Q: The target is a DUF2695 domain-containing protein from Pseudonocardiaceae: MSQDKARRKQLREAHKAAERDRRIALCPLTEQELADLVADLEAAVELHGCDHSTRFAEVWAAAHGRDWADLDEGLAELGGYCDCEISVNCDPDTVFGR

The starting design is an 87-residue minibinder: SKKRKIELRRKLGKFVEELYLKNPNLRRLLHRYFKEDEEAWLSEEFREEFVEFVMERLPEELKEVVDEFFDEPHLRWVHHMYKRHSN

Computed backbone of the complex, before any changes:
């Protein structure tokens, strides 16, 4: 009984670890870069709303010397298809497993 | 192609937000689940009801990408979208 409970917990933890490793591998930014991007997008979306494009993320990329083409597919794979989805779904704690 | 699927996913997000703004039944559905439970987006009961509502109204062209939209991250986004418009 307690062994079965411990085994189920171990399997759940292994699954969580695998999912976190997948998200980290998909992420095209360092944890700090992602945090900076998400904070900028949260502020921009709060002020202007989201037109369901990546216009604010593209501005951020240009400002930080990053080519948007290098970022867009990885962020989309993490669930960030537009500025507001990036700010919600690509949160550093979610992607890096905090 | 991946680019075309990404564009369709953006249109899907836009469709859901516009449906929320135009359709009082969707507003009442989201309000019923989210008004007192910040984690209702994790609920299978919410997911099933929300999916049924959207699928009944979804343009055919967007059905190709709908499965990924109802994954946990996008349901979390639905909750955040609700909060943005609840002021």
């Amino acid at each position: 009984m307690s062994q079965d409970k411990a085994r189920r917990k171990q399997l759940r933890e292994a699954h969580k670890a695998a999912e976190r490793d997948r998200r980290i591998a998909l992420c095209p930014l360092t944890e700090q870069e992602l945090a900076d991007l998400v904070a900028d997008l949260e502020a921009a979306v709060e002020l202007h709303g989201c037109d369901h494009s990546t216009r604010f993320a593209e501005v951020w990329a240009a400002a930080h010397g990053r080519d948007w083409a290098d970022l867009d597919e990885g962020l989309a794979e993490l669930g960030g298809y537009c500025d507001c989805e990036i700010s919600v779904n690509c949160d550093p704690d979610t992607v890096f497993g905090r | 192609s991946k680019k075309r699927k990404i564009e369709l996913r953006r249109k899907l997000g836009k469709f859901v937000e516009e449906l929320y703004l135009k359709n009082p039944n969707l507003r009442r559905l989201l309000h019923r689940y989210f008004k007192e439970d910040e984690e209702a987006w994790l609920s299978e009961e919410f997911r099933e009801e929300f999916v049924e509502f959207v699928m009944e109204r979804l343009p055919e062209e967007l059905k190709e990408v709908v499965d990924e939209f109802f994954d946990e991250p996008h349901l979390r986004w639905v909750h955040h979208m609700y909060k943005r418009h609840s002021n």

Where do they meet?

A: Binder helix 1 lies against target E73, A76 and two loop residues, H52 and Y81. Binder helix 5 shares those loop residues and also reaches target G79, C84, E85, V88 and T94. All structures and outcomes here are computational predictions, not measurements.

Q: Is binding up, down or flat after H80L?

A: Far down, by prediction. In binder helix 5, H80 rests against target V88. Leucine might seem a natural partner for valine, but this candidate cannot be placed reliably on the target, so contacts cannot explain the loss.

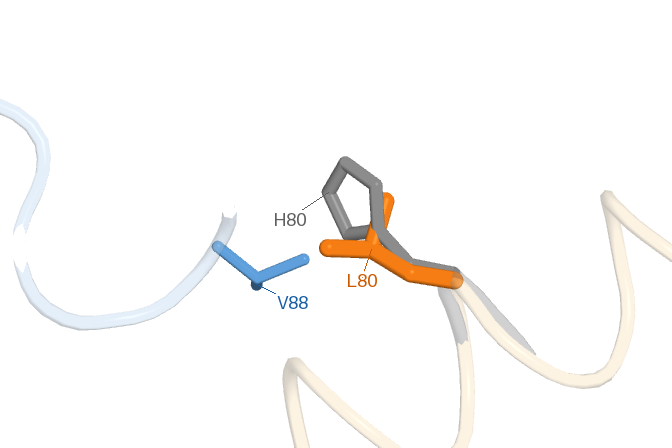
H80L laid onto the earlier pose near target V88, with the old side chain gray, the new one orange and the target blue. The close-ups each come from a single predicted structure, whose polar contacts are dashed; a bond that most other predictions lack is treated as absent in the text.

Q: Evaluate the effect of R10H on affinity.

A: Predicted affinity decreases. In binder helix 1, R10 lies against target Y81 and hydrogen-bonds to its backbone. Histidine keeps both interactions and adds a bond to the target's H52 backbone, while binder P73 gains contacts. However, binder R9 loses its hydrogen bond to target Y81. Added contacts need not improve an interface.

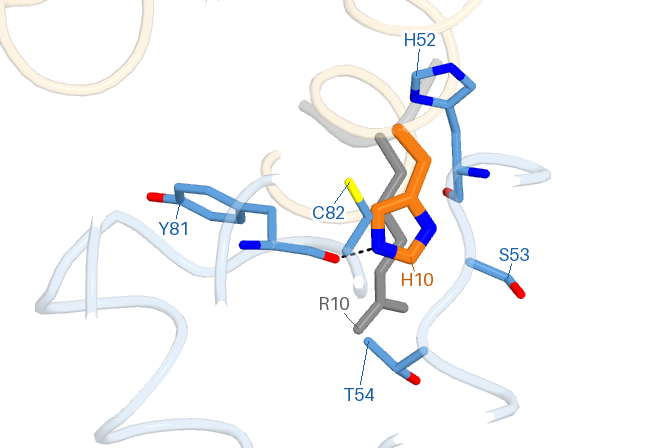
R10H beside target H52, T54 and Y81.

Q: Would R10Y be preferred over the current lead?

A: No, the starting design is predicted to bind far better. Tyrosine leaves no dependable binding arrangement. With both ring replacements faring poorly, the site around target Y81 may favor arginine's reach and positive charge.

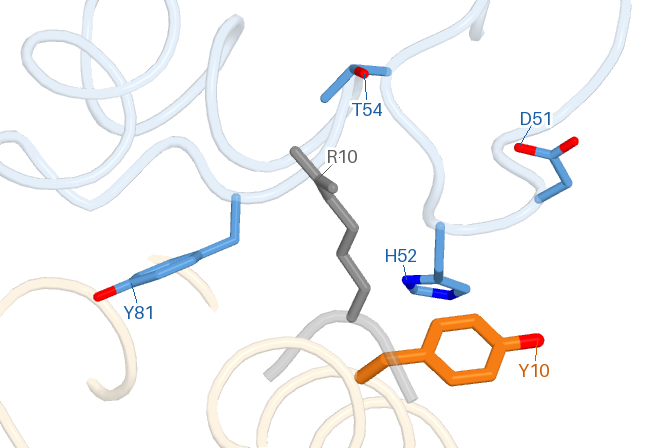
R10Y near target D51, H52, T54 and Y81.

Q: Briefly, what is the expected effect of H80D?

A: It is expected to diminish binding greatly. Aspartate puts a short, negative side chain where histidine meets target V88, and the binder's placement becomes uncertain. Polarity alone apparently cannot replace that ring.

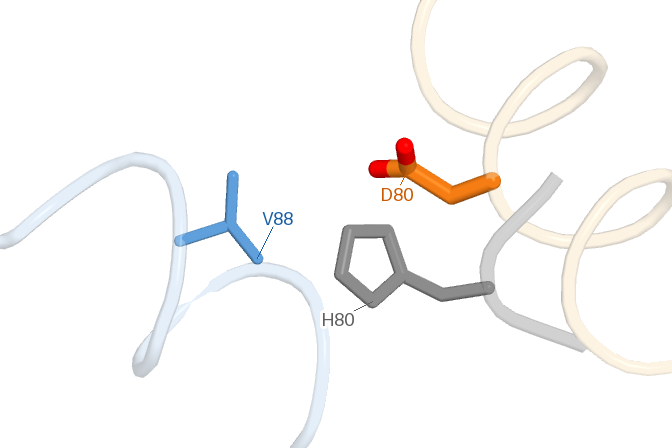
H80D beside target V88.

Q: Tell me whether R9F affects binding.

A: It seems to: modelled binding weakens. Phenylalanine in binder helix 1 still touches target Y81 but cannot make arginine's hydrogen bond to it. A new bond from the binder's P73 backbone to target N89 apparently does not compensate.

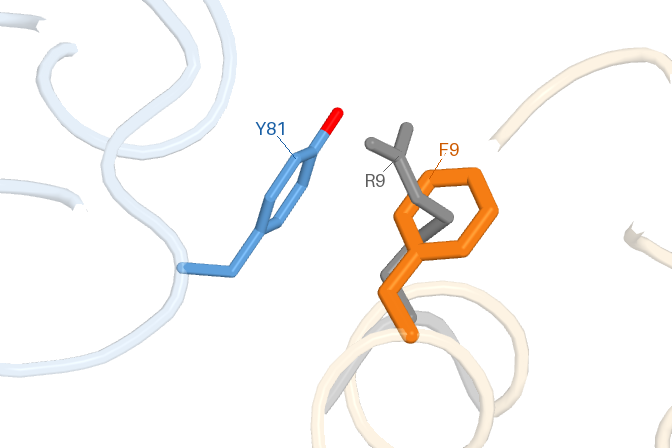
R9F beside target Y81.

Q: Up, down or flat after R76M?

A: Sharply down in the prediction. In binder helix 5, R76 contacts target V88 and hydrogen-bonds to its backbone and to target T94. Methionine's side chain cannot donate those bonds, though without a trustworthy pose the cause remains uncertain.

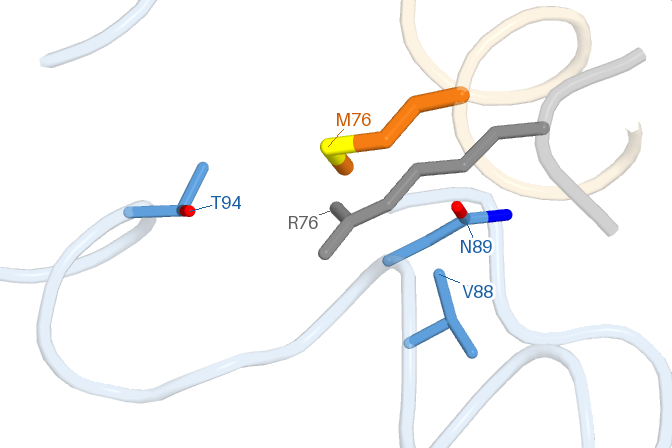
R76M near target V88, N89 and T94.

Q: Evaluate the effect of E17V.

A: Computed affinity falls steeply, and no convincing complex emerges. In binder helix 1, E17 touches and hydrogen-bonds to target H52. Valine is shorter, lacks a side-chain acceptor and suits helices less well, any of which could contribute.

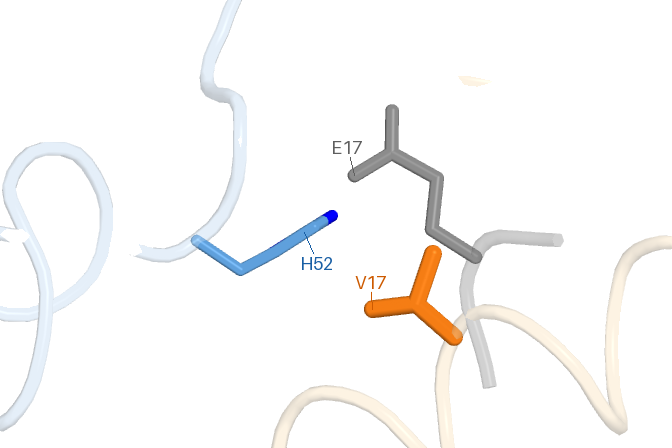
E17V beside target H52.

Q: Would R9M be preferred over the current lead?

A: Yes, it is predicted to bind better and becomes the current lead. Methionine keeps the contact with target Y81 without the hydrogen bond, while binder H74 gains a bond to target E85 and the binder's P73 backbone gains one to target N89. Losing arginine's bond therefore cannot alone explain R9F; a flexible chain may fit better than phenylalanine's ring.

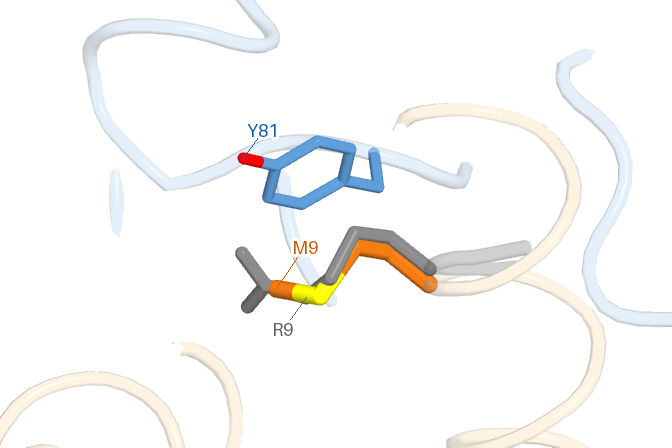
R9M beside target Y81.

Q: What should M9Y/H74K do to binding?

A: It is expected to have essentially no effect, so the lead stays. Tyrosine still meets target Y81. In binder helix 5, lysine trades histidine's contact with target Y81 and hydrogen bond to target E85 for a salt bridge to that glutamate. Binder K2 loses its bridge to target E77, and binder W77 leaves target V88. Gains and losses may cancel.

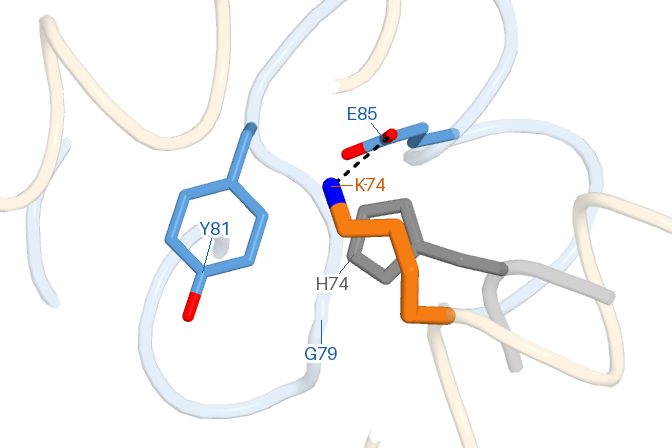
H74K near target G79, Y81 and E85.

Q: Does K2R/K14P affect binding?

A: It seems to: predicted binding weakens. Both helix 1 positions keep their partners, with arginine bridging to target E73 and E77 and proline touching target H52. But binder E17 and W77 lose their packing against that histidine, and binder R84 leaves target V45. Proline may distort the helix, although its effect is not isolated.

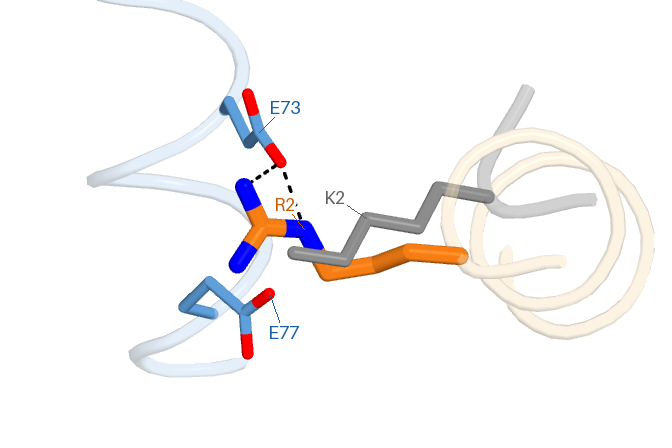
K2R beside target E73 and E77.

Q: Up, down or flat after E38D/W41Y?

A: Flat, as computed, and neither change is kept. Both positions sit in a binder loop with no persistent target contact before or after. Binder W77 loses contact with target V88, without a clear cost.

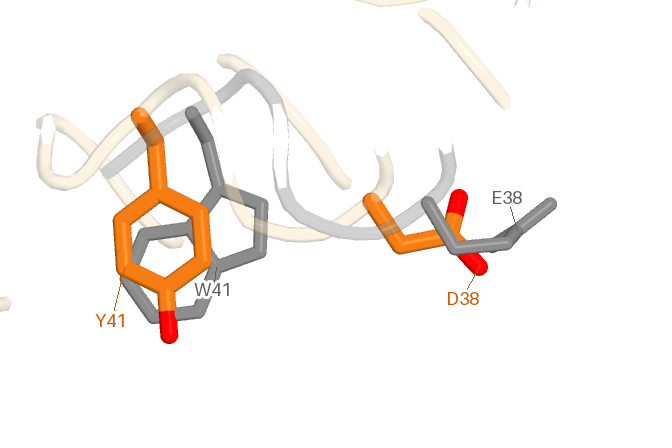
E38D/W41Y, with no target residue close enough to draw.

Q: Evaluate the effect of R76G.

A: Predicted affinity decreases. Glycine gives up the contact with target V88 and the bond to target T94, and the binder's P73 backbone loses its bond to target N89. Binder H74 gains packing against target G79 and E85, apparently too little to make up for the missing arginine.

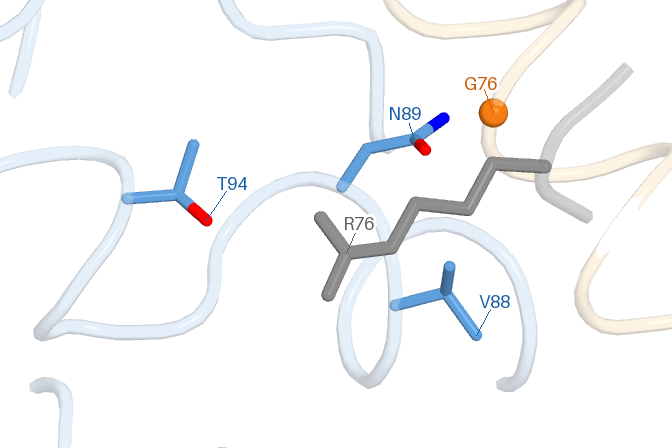
R76G near target V88, N89 and T94.

Q: Would E17Y be preferred?

A: No, the current lead is predicted to bind far better. Tyrosine touches target H52 but loses the hydrogen bond. Binder W77 also parts from that histidine, and binder R84 from target V45, suggesting that the bulky ring unsettles the wider fit.

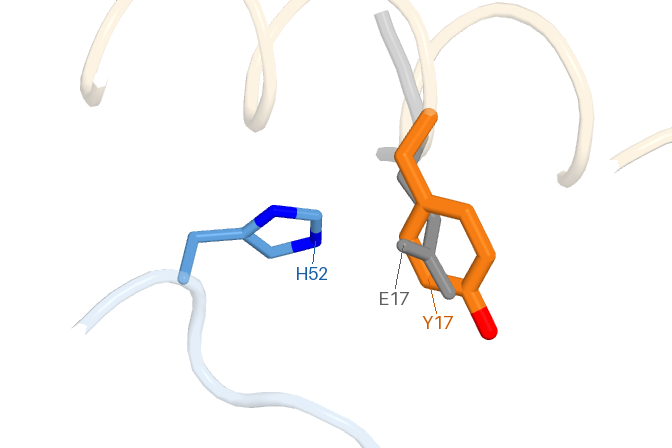
E17Y beside target H52.

Q: In short, what is expected of E17Q?

A: It is expected to diminish binding. Glutamine preserves both the packing and the hydrogen bond with target H52, so the contacts do not explain the drop. Its shape resembles glutamate's, which suggests that the negative charge matters.

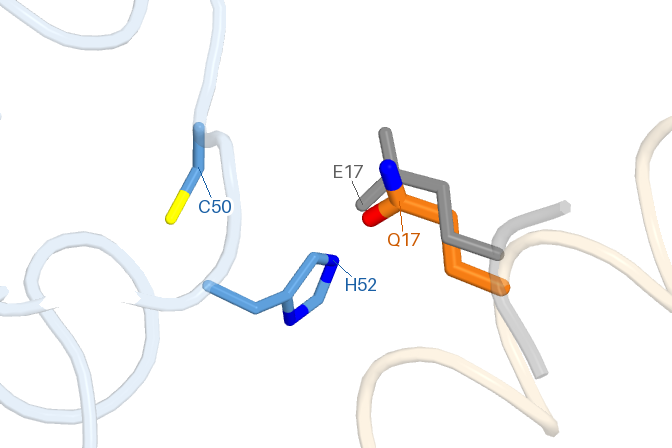
E17Q near target C50 and H52.

Q: Tell me whether R76K/H80F affects binding.

A: It appears to: modelled binding weakens. Both new side chains touch target V88, and lysine bonds to its backbone, but the bond to target T94 disappears. Binder W77 and R84 also lose target V88 and V45, respectively. Neither change can be blamed separately.

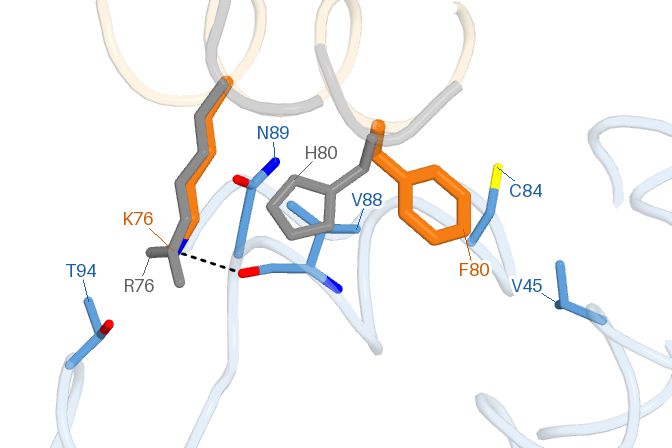
R76K/H80F near target V45, C84, V88, N89 and T94.

Q: Up, down or flat after I6T/K14S?

A: Down, by prediction. In binder helix 1, I6 spans target A76 and Y81, whereas threonine reaches only the tyrosine. Serine retains lysine's contact with target H52. Smaller side chains may cover the site less well, though their separate effects are unknown.

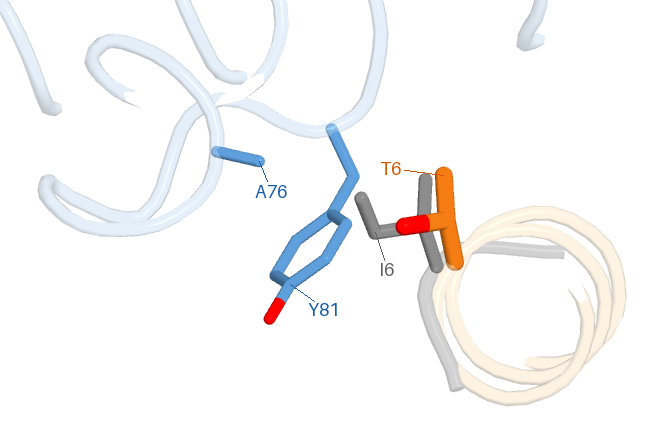
I6T beside target A76 and Y81.

Q: Evaluate the effect of P73L.

A: Predicted affinity increases, and P73L joins R9M in the current lead. Leucine in binder helix 5 still lies against target N89, but the backbone hydrogen bond is gone. The contacts offer no clear explanation; leucine may allow a more comfortable helix geometry than proline.

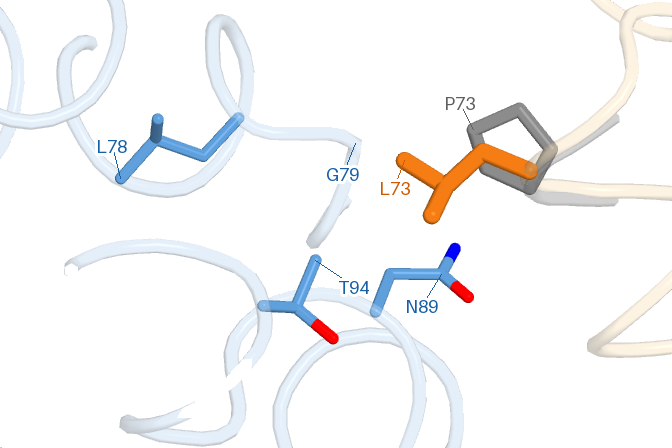
P73L near target L78, G79, N89 and T94.

Q: Would I6R/E68D be preferred over the current lead?

A: Yes, it is predicted to bind better, and both changes are kept. Arginine preserves isoleucine's packing against target A76 and Y81 and adds a salt bridge to target D72. Binder H74 also gains packing against target E85. Position 68, in binder helix 4, has no lasting target contact either way, so I6R is the likelier contributor, but no candidate isolates it.

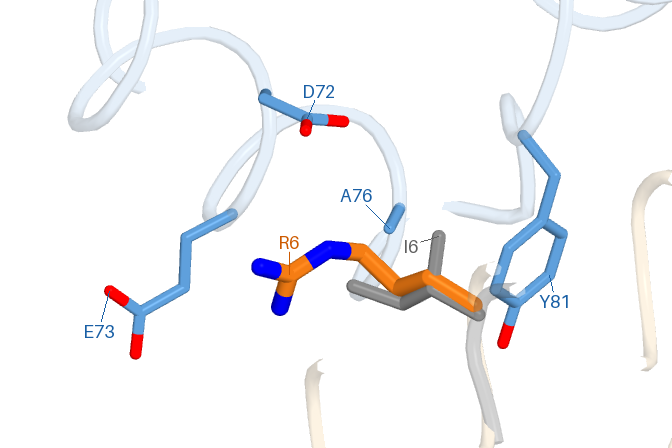
I6R near target D72, E73, A76 and Y81.

Q: Which design comes out best overall?

A: The one carrying I6R/R9M/E68D/P73L, which has a confidently modelled interface and is predicted to bind far better than the start: SKKRKRELMRKLGKFVEELYLKNPNLRRLLHRYFKEDEEAWLSEEFREEFVEFVMERLPEELKEVVDDFFDELHLRWVHHMYKRHSN

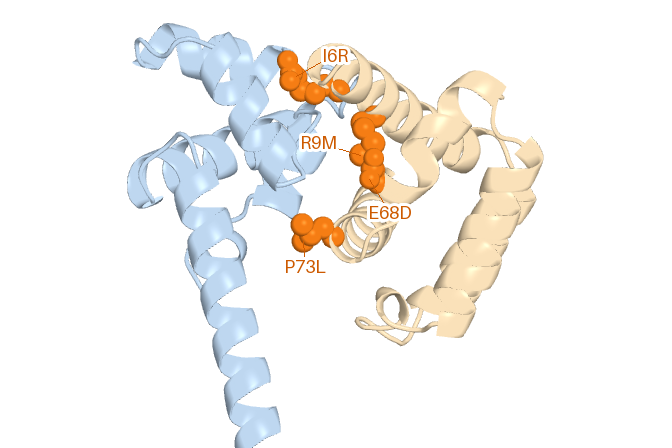
The whole final complex, with the target pale blue, the binder pale orange and the I6R/R9M/E68D/P73L side chains as orange spheres.

Q: What does this target want from a binder?

A: The predictions favor two helices that cover target H52 and Y81, with positive charges facing the nearby acidic patch. On helix 1, binder K2 pairs with target E73 and E77, while binder R6 and R10 pair with target D72 and lie against target Y81. Flexible, nonpolar methionine suits binder position 9 beside that ring. Target H52 is met by binder K14 and E17, where a negative hydrogen-bond acceptor is favored.

On binder helix 5, they favor leucine at 73 against target N89, a polar partner at 74 for target E85, arginine at 76 to bond with the target's V88 backbone, and histidine at 80 against that valine. Binder W77 spreads its large ring across target H52, C84, E85 and V88, and binder R84 touches target V45, though neither is varied.

The predictions argue against histidine or tyrosine at binder position 10, phenylalanine at 9, and replacing binder E17, R76 or H80. Proline at 14 and smaller side chains at 6 and 14 also look unfavorable, on the weaker evidence of paired changes.